# A nanobody against a Bacteroidales ASCH domain-containing protein

The starting design is a 115-residue nanobody, and it has no reliably modelled position on its target, an ASCH domain-containing protein from Bacteroidales. All structures and binding changes described here are computed, and none has been measured at the bench.

Target sequence: MEKLVTIIDQLPLASRPYTAQDGTQKVFNSRGFILSDGIDEFYAEMTGDMAVAAGEYDTGVWHKVQGYMRQRSFQDKNGVTRYENQIFITKLI

Starting nanobody: QLQLVESGGGLVQAGGSMRLSCAASRNSHIWEMGWHRQAPGKQRELVAKIWFGRPSYADSVKGRFTISRDNTKNTVYLQMNSLKVEDTAVYYCAARVTGNFGDYWGQGTQVTVSS

A model of the two together, with the target as the first chain:
Amino acid sequence: MEKLVTIIDQLPLASRPYTAQDGTQKVFNSRGFILSDGIDEFYAEMTGDMAVAAGEYDTGVWHKVQGYMRQRSFQDKNGVTRYENQIFITKLI
Amino acid sequence: QLQLVESGGGLVQAGGSMRLSCAASRNSHIWEMGWHRQAPGKQRELVAKIWFGRPSYADSVKGRFTISRDNTKNTVYLQMNSLKVEDTAVYYCAARVTGNFGDYWGQGTQVTVSS
Repeated sequence: MEKLVTIIDQLPLASRPYTAQDGTQKVFNSRGFILSDGIDEFYAEMTGDMAVAAGEYDTGVWHKVQGYMRQRSFQDKNGVTRYENQIFITKLI
Repeated sequence: QLQLVESGGGLVQAGGSMRLSCAASRNSHIWEMGWHRQAPGKQRELVAKIWFGRPSYADSVKGRFTISRDNTKNTVYLQMNSLKVEDTAVYYCAARVTGNFGDYWGQGTQVTVSS
């Protein structure tokens, strides 16, 4: 999907270590954004090398965001399965 | 590991007020915080949440409860006014963190509203 947005906030780089299937220690990098299309505000994440390379975006102008939505599930403390839609940024220009 | 610590619970008379606090042990990657509650024999329910100044409330508490967040202290507050016996529950703080799926939870604080 593609949308014109302004950037309301951009969070610092988050780095989370993990062990890959081959036993190698790796780092998962992500960066959160609050975006607005002028009507609604929504949370989206940038991951990987793009998140590491991302600088400070200009909050005073419109940007084009490209990305996708992925549904994830988890069980809460009561064992109830909950669903959540995540928005991931593949390009921010 | 992110830790959430609730405080401010206790006993209060119906019609009274109480303020809950929840402090996060670190960091600026929290993009949403909120409060849930669980009464005896009931499922845990969302009470209020806030992300970047946008509060949202369950219908049962609208107009009575106010959520606010102090980002400089990584702390969220729940101001509870006009308390009812039905508000008696364990109140849990929850947070959402960039790069992690699901919620982080506190241990909870008891709120008891007496008639």

Residues are numbered sequentially along each chain, without an antibody numbering scheme. Every substitution is in the nanobody, and each candidate is compared with its parent, the best design up to that point.

## CDR2 and CDR3 against the target's strands

The first candidate, W51->F in CDR2, is predicted to bind more tightly. The complex now has a defined arrangement, with F51 lying against the target's strand residues I34, E41, F42 and Y43. This largely nonpolar patch suits a phenyl ring. Tryptophan may be too bulky for it, although the start offers no dependable contacts for comparison. The candidate becomes the parent.

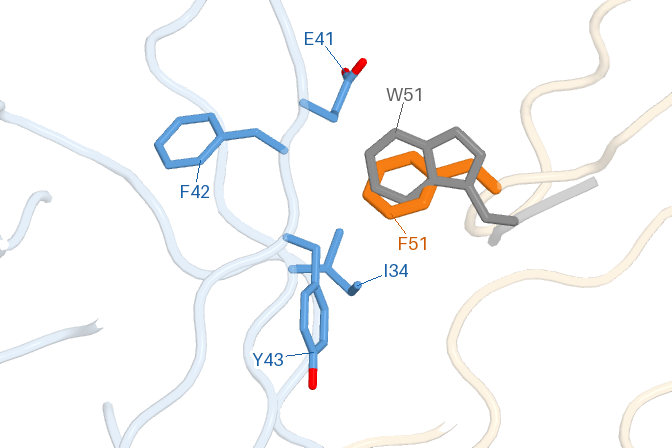
W51->F beside target I34, E41, F42 and Y43, with the old side chain in gray, the new one in orange and target residues in blue. Dashes in these pictures mark polar contacts in a single prediction; the discussion ignores those that don't recur across predictions.

G99->I, in CDR3, brings a large predicted loss. In the parent, the backbone of G99 forms hydrogen bonds with target R16 and E45, whereas the isoleucine variant cannot be placed with confidence. Glycine lets a main chain approach a surface closely, and a branched side chain probably prevents that approach. G99 stays.

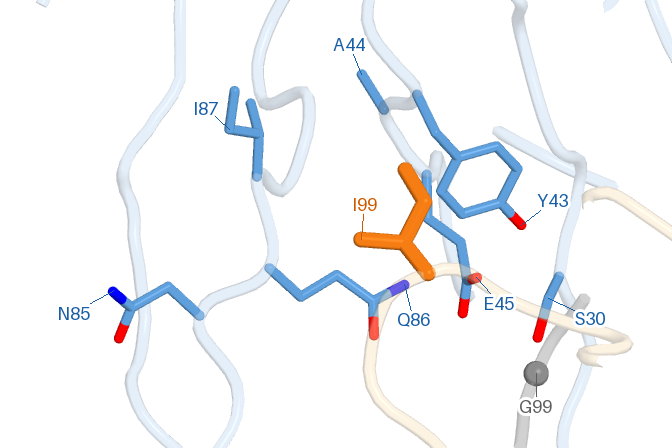
G99->I laid onto the parent's pose, among target residues including S30, Y43, E45 and Q86.

F51->M/R96->W ranks far worse. The pair removes both the ring on the target's I34 patch and a salt bridge from CDR3 residue R96 to target E84, and no settled binding mode remains. Either loss could matter, and their effects cannot be separated here. Neither substitution is kept.

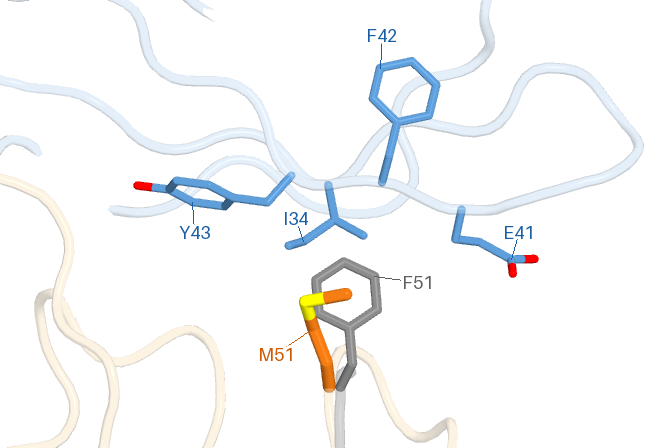
F51->M superimposed on the parent's pose, with target I34, E41, F42 and Y43.

## CDR3 near target F74, and CDR1 near target P12

F101->P is predicted to be helpful. Phenylalanine at this CDR3 position rests on target R72, while proline reaches both R72 and F74. Contacts also appear elsewhere, between binder W31 and target L11 and between binder R54 and target E41. Proline packs well against aromatic rings and restricts its own backbone, so it may hold the loop in a shape that seats the whole nanobody better. P101 is carried forward.

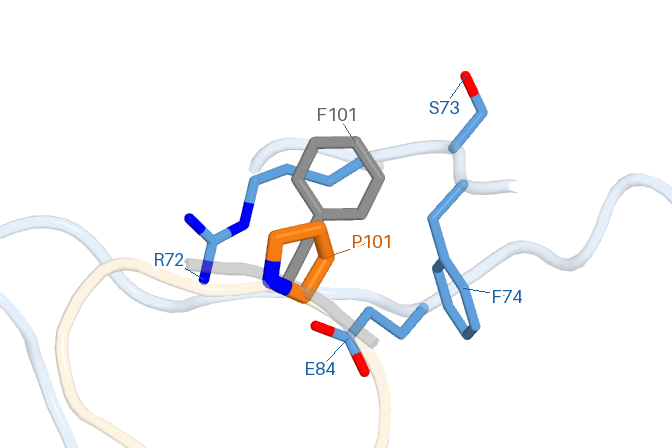
F101->P with target R72, S73, F74 and E84.

In CDR1, S28->N leaves the ranking essentially unchanged. Serine only grazes P12 in a target loop, and asparagine does the same. Exchanging small polar groups at the rim seems to matter little, and the parent retains S28.

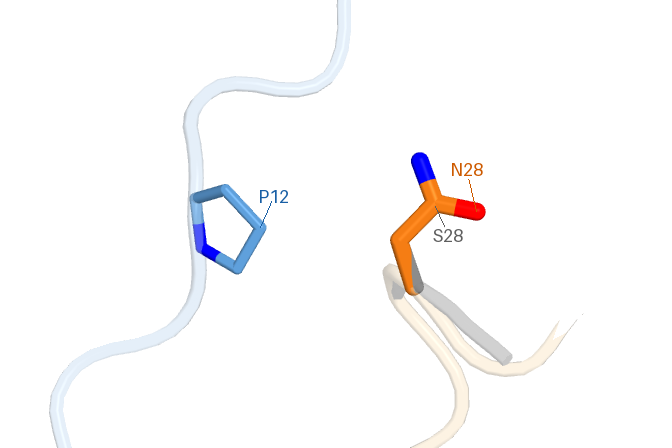
S28->N next to target P12.

G102->I is expected to reduce affinity sharply. The backbone of this CDR3 glycine is hydrogen-bonded to target E84, and with isoleucine the nanobody loses its defined position. The added bulk may crowd the contact, or the loop may need backbone angles that glycine adopts most easily. The candidate is set aside.

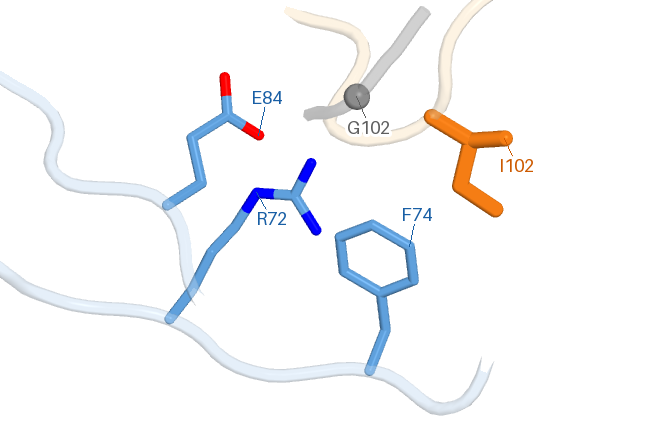
G102->I with target R72, F74 and E84.

## The surface around target I34 and Y43

The CDR2 substitution F52->S gives a predicted gain. Phenylalanine lies against target I8, D9 and I34, and serine keeps only the I34 contact, so more packing is not always better. A large nonpolar ring may be poorly suited to a spot near the acidic target residues D9 and E41, where a small hydroxyl group can stay hydrated or donate a hydrogen bond. S52 joins the parent.

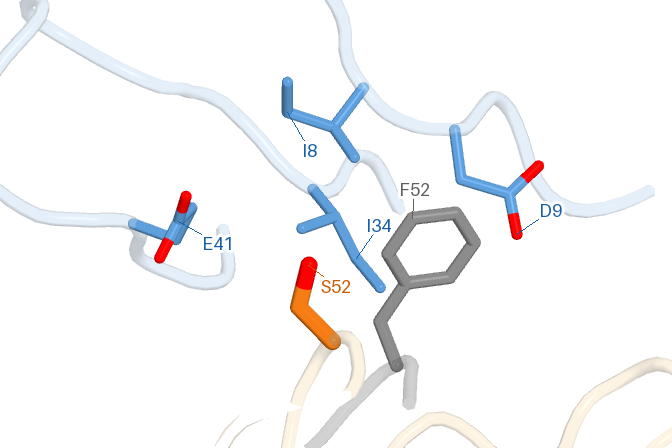
F52->S with target I8, D9, I34 and E41.

With T98->Y/P101->A, both in CDR3, the nanobody is predicted to bind much more weakly. T98 nestles against target A14, S30 and R31 and forms a hydrogen bond with Y43, while binder P101 rests on target F74. The candidate has no dependable docking geometry. Tyrosine may overfill the threonine site and alanine may loosen the loop, but this pair alone cannot apportion the loss. Both are discarded.

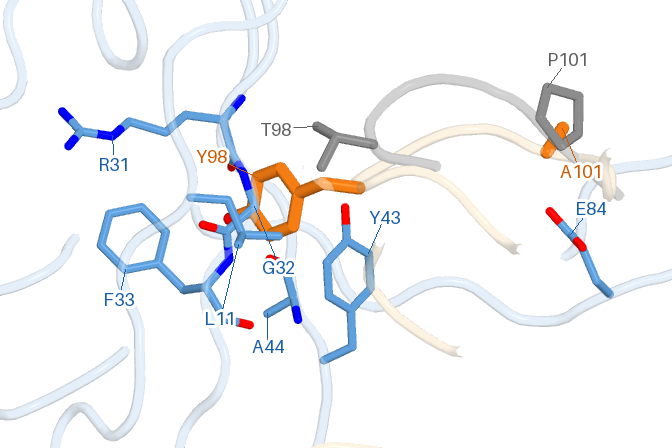
T98->Y/P101->A laid onto the parent's pose, with target residues including L11, R31, Y43 and E84.

F51->K is predicted to be very harmful. The phenyl ring's packing on target I34, E41, F42 and Y43 gives way to an uncertain placement. Although lysine could in principle pair with target E41, the likely cost of burying a charge on this mostly hydrophobic patch appears to dominate. F51 remains.

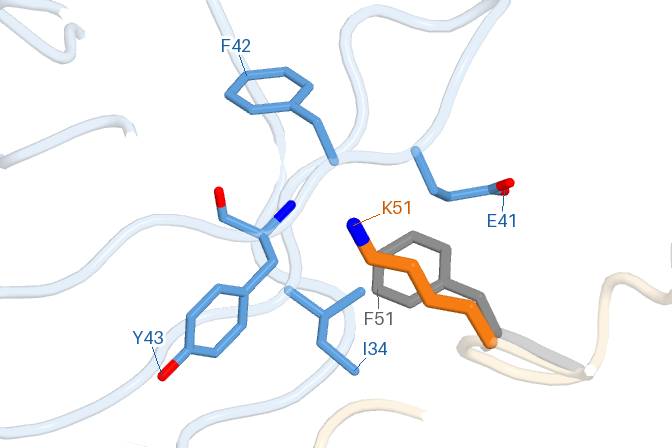
F51->K overlaid on the parent's pose, beside target I34, E41, F42 and Y43.

F51->L/N100->Q is predicted to be harmless, though it brings no gain. Leucine keeps the contacts with target I34 and E41 and gives up F42 and Y43, while binder W31 gains packing on target I34. In CDR3, position 100 trades a faint contact with target R72 for one with R16. At least in this pairing, an aliphatic side chain can stand in for the ring at 51, perhaps helped by W31. The parent is unchanged.

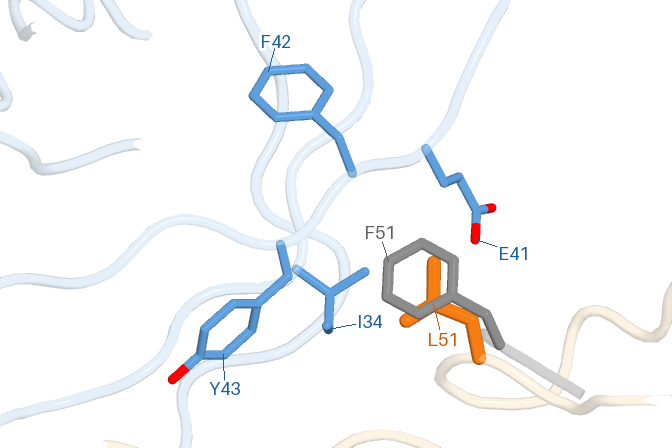
F51->L with target I34, E41, F42 and Y43.

## CDR3 along target R16, E45 and E84

G102->F produces a large predicted loss. The new ring packs against target F74, but the backbone hydrogen bond to target E84 disappears, as does the contact of binder P101 with F74. Binder R96 also ceases to lie near the like-charged target R72, yet any relief from that repulsion is insufficient. The ring seems to win its contact by displacing more useful ones, and G102 stays.

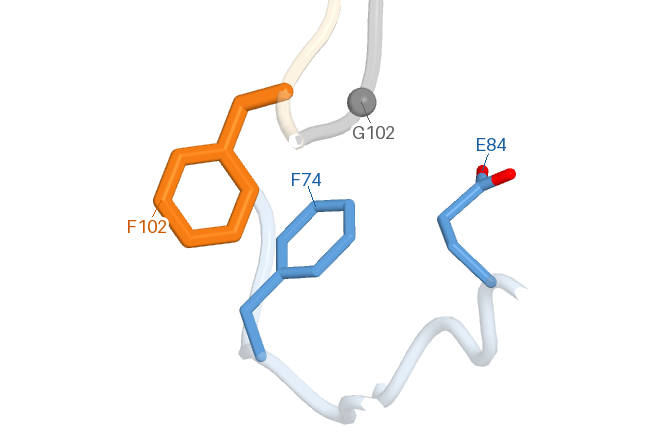
G102->F with target F74 and E84.

V97->L/N100->L is expected to enhance affinity. Valine has no persistent contact with the target, whereas L97 brushes target R16 and E45. L100 keeps asparagine's light touch on target R72 and adds one on R16. The leucines may shelter the nonpolar stretches of these charged side chains, but such slight contacts do not fully explain the result, and neither substitution can be credited alone. Both pass into the parent.

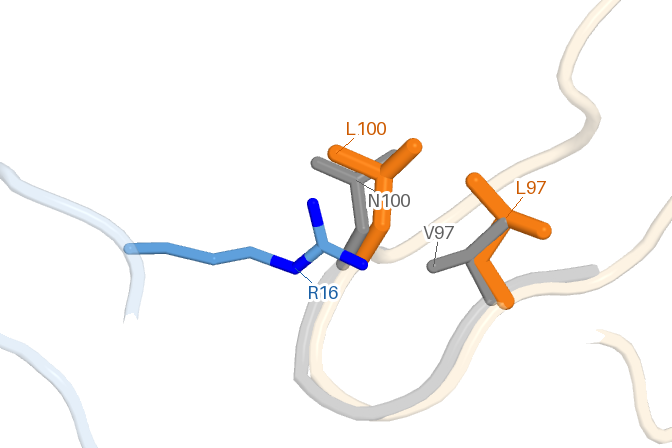
V97->L/N100->L beside target R16.

T98->Y, now on its own, ranks far worse. In this parent, threonine fits against target A14, S30 and R31, with a hydrogen bond to Y43 and another from its backbone to R16. The tyrosine variant finds no clear seat. Tyrosine is therefore damaging without any change at 101, probably because its hydroxyl comes on a ring too large for the site. T98 is retained.

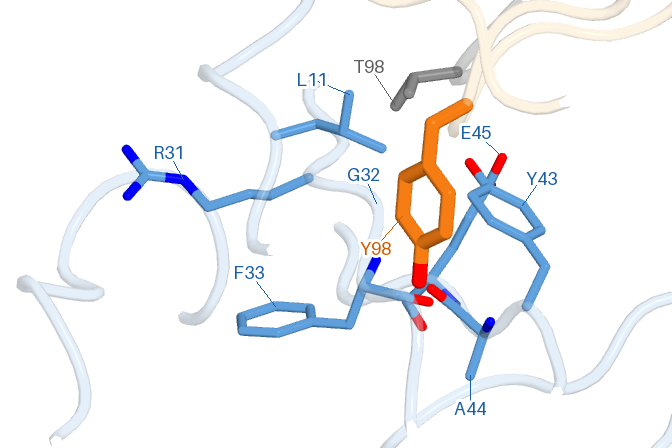
T98->Y laid onto the parent's pose, with target residues including R31, G32, Y43 and E45.

For T98->Y/L100->R, the prediction is much weaker binding. The pair replaces the closely fitted threonine and a leucine that only skims target R16 and R72, and the complex becomes ill-defined. A new positive charge near those arginines could be unfavorable, but tyrosine alone already causes a large loss. Arginine evidently does not rescue it, and the parent stands.

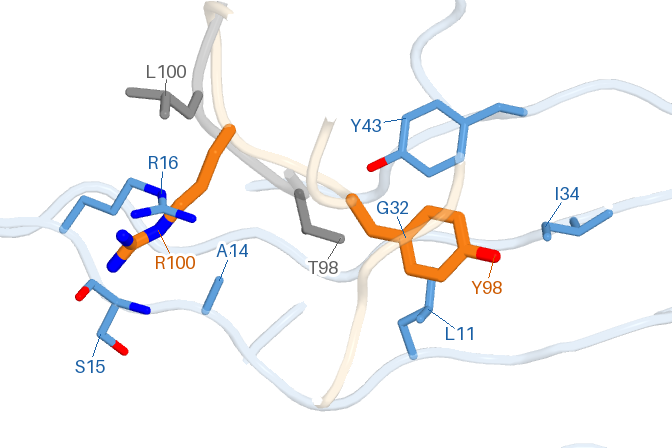
T98->Y/L100->R superimposed on the parent's pose, with target residues including A14, R16, G32 and Y43.

G99->A/P101->A is expected to reduce affinity greatly. The nanobody adopts a different pose. Position 99 gives up its backbone hydrogen bond to target E45, instead bonding to E84 and packing on F74, while position 101 moves from target R72 and F74 to Y43. An extra methyl group at 99, the loss of proline's constraint, or both may disfavor the earlier alignment of the loop. Neither alanine is kept.

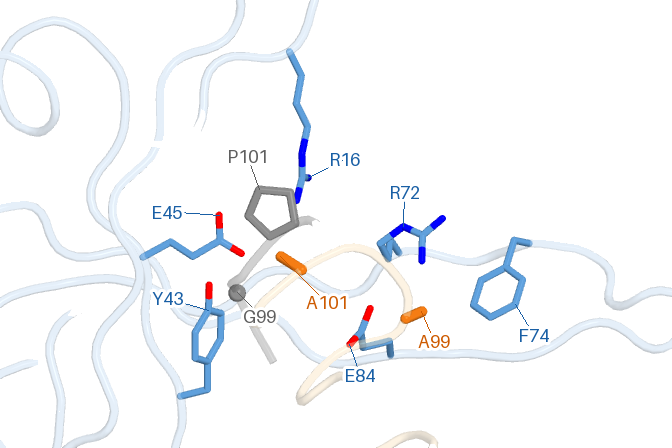
G99->A/P101->A with the parent laid onto the new pose, showing target R16, Y43, E45, R72, F74 and E84.

T98->H also carries a large predicted loss. Threonine's packing on target A14, S30 and R31 and its hydrogen bonds to R16 and Y43 give way to an unreliable model of the complex. Histidine, like tyrosine, can form hydrogen bonds, so size and shape are the likelier obstacles. The parent keeps T98.

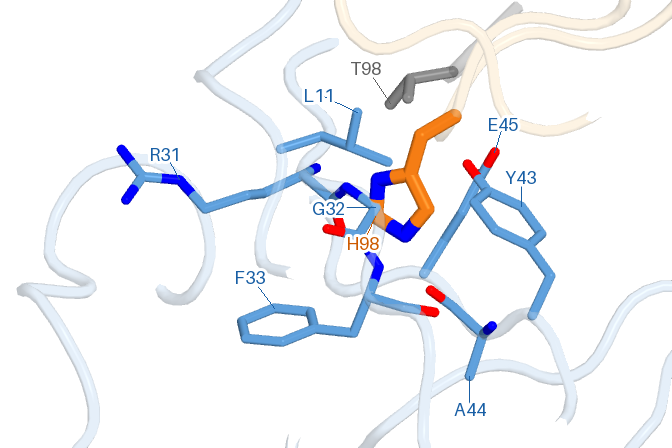
T98->H overlaid on the parent's pose, with target residues including R31, G32, Y43 and E45.

L100->Q ranks about level with the parent. Glutamine keeps the glancing contact with target R72 and loses that with R16, while the backbone of binder G99 gains a hydrogen bond to target R16. Position 100 thus seems not to need a hydrophobic side chain, which suggests, without proving, that L97 contributes to the earlier gain from the two leucines. L100 stays.

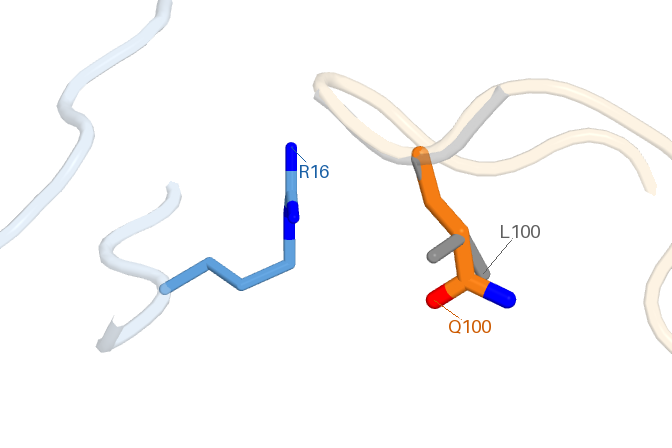
L100->Q next to target R16.

G102->Y is predicted to be strongly harmful. The parent's backbone hydrogen bond to target E84 has no clear counterpart, because the variant cannot be docked with confidence. Together with the isoleucine and phenylalanine results, this suggests that the loop cannot accommodate bulk here while keeping its hold on E84. The substitution is dropped.

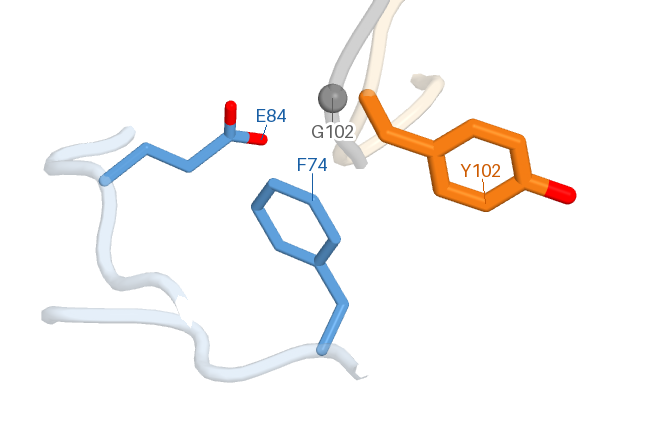
G102->Y with target F74 and E84.

## The interface as a whole

The best design carries W51->F/F52->S/V97->L/N100->L/F101->P. It ranks far better than the start, and its interface is predicted with confidence.

Final nanobody: QLQLVESGGGLVQAGGSMRLSCAASRNSHIWEMGWHRQAPGKQRELVAKIFSGRPSYADSVKGRFTISRDNTKNTVYLQMNSLKVEDTAVYYCAARLTGLPGDYWGQGTQVTVSS

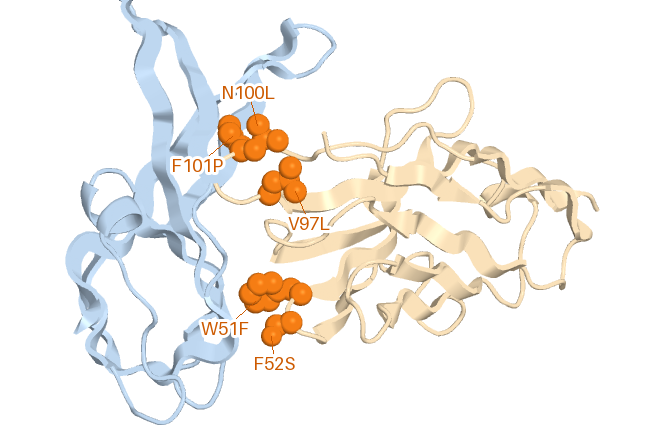
The whole final complex, with the target in pale blue, the binder in pale orange and side chains that differ from the start as orange spheres.

All three binding loops take part in the modelled interface. In CDR1, H29 rests on target P12 and A14 and forms a hydrogen bond with the backbone of L13, while binder W31 lies against target L11 and Y43. Three basic binder residues make salt bridges: R54 with target E41, framework K73 with target D9, and R96 with target E84, despite the nearby positive charge of target R72. None of these binder residues is varied alone, so the case for aromatic side chains in CDR1 and positive charges opposite the target's acids rests on the modelled contacts.

In CDR2, the predictions favor a hydrophobic side chain of moderate size at 51. Phenylalanine serves, leucine is tolerated in the pairing tested, and tryptophan and lysine rank worse. At 52 they prefer a small polar serine, which is hydrogen-bonded to target E41 in the final model, over phenylalanine.

In CDR3, they favor a loop that brings its backbone close to the target's strands, with a compact threonine at 98, glycines at 99 and 102 to bond with target E45 and E84, and proline at 101 against target R72 and F74. Leucines at 97 and 100 are favored as a pair, although 100 also accepts glutamine. The changes they most consistently disfavor are bulky side chains at 98, 99 and 102, where a close fit appears to matter more than added surface.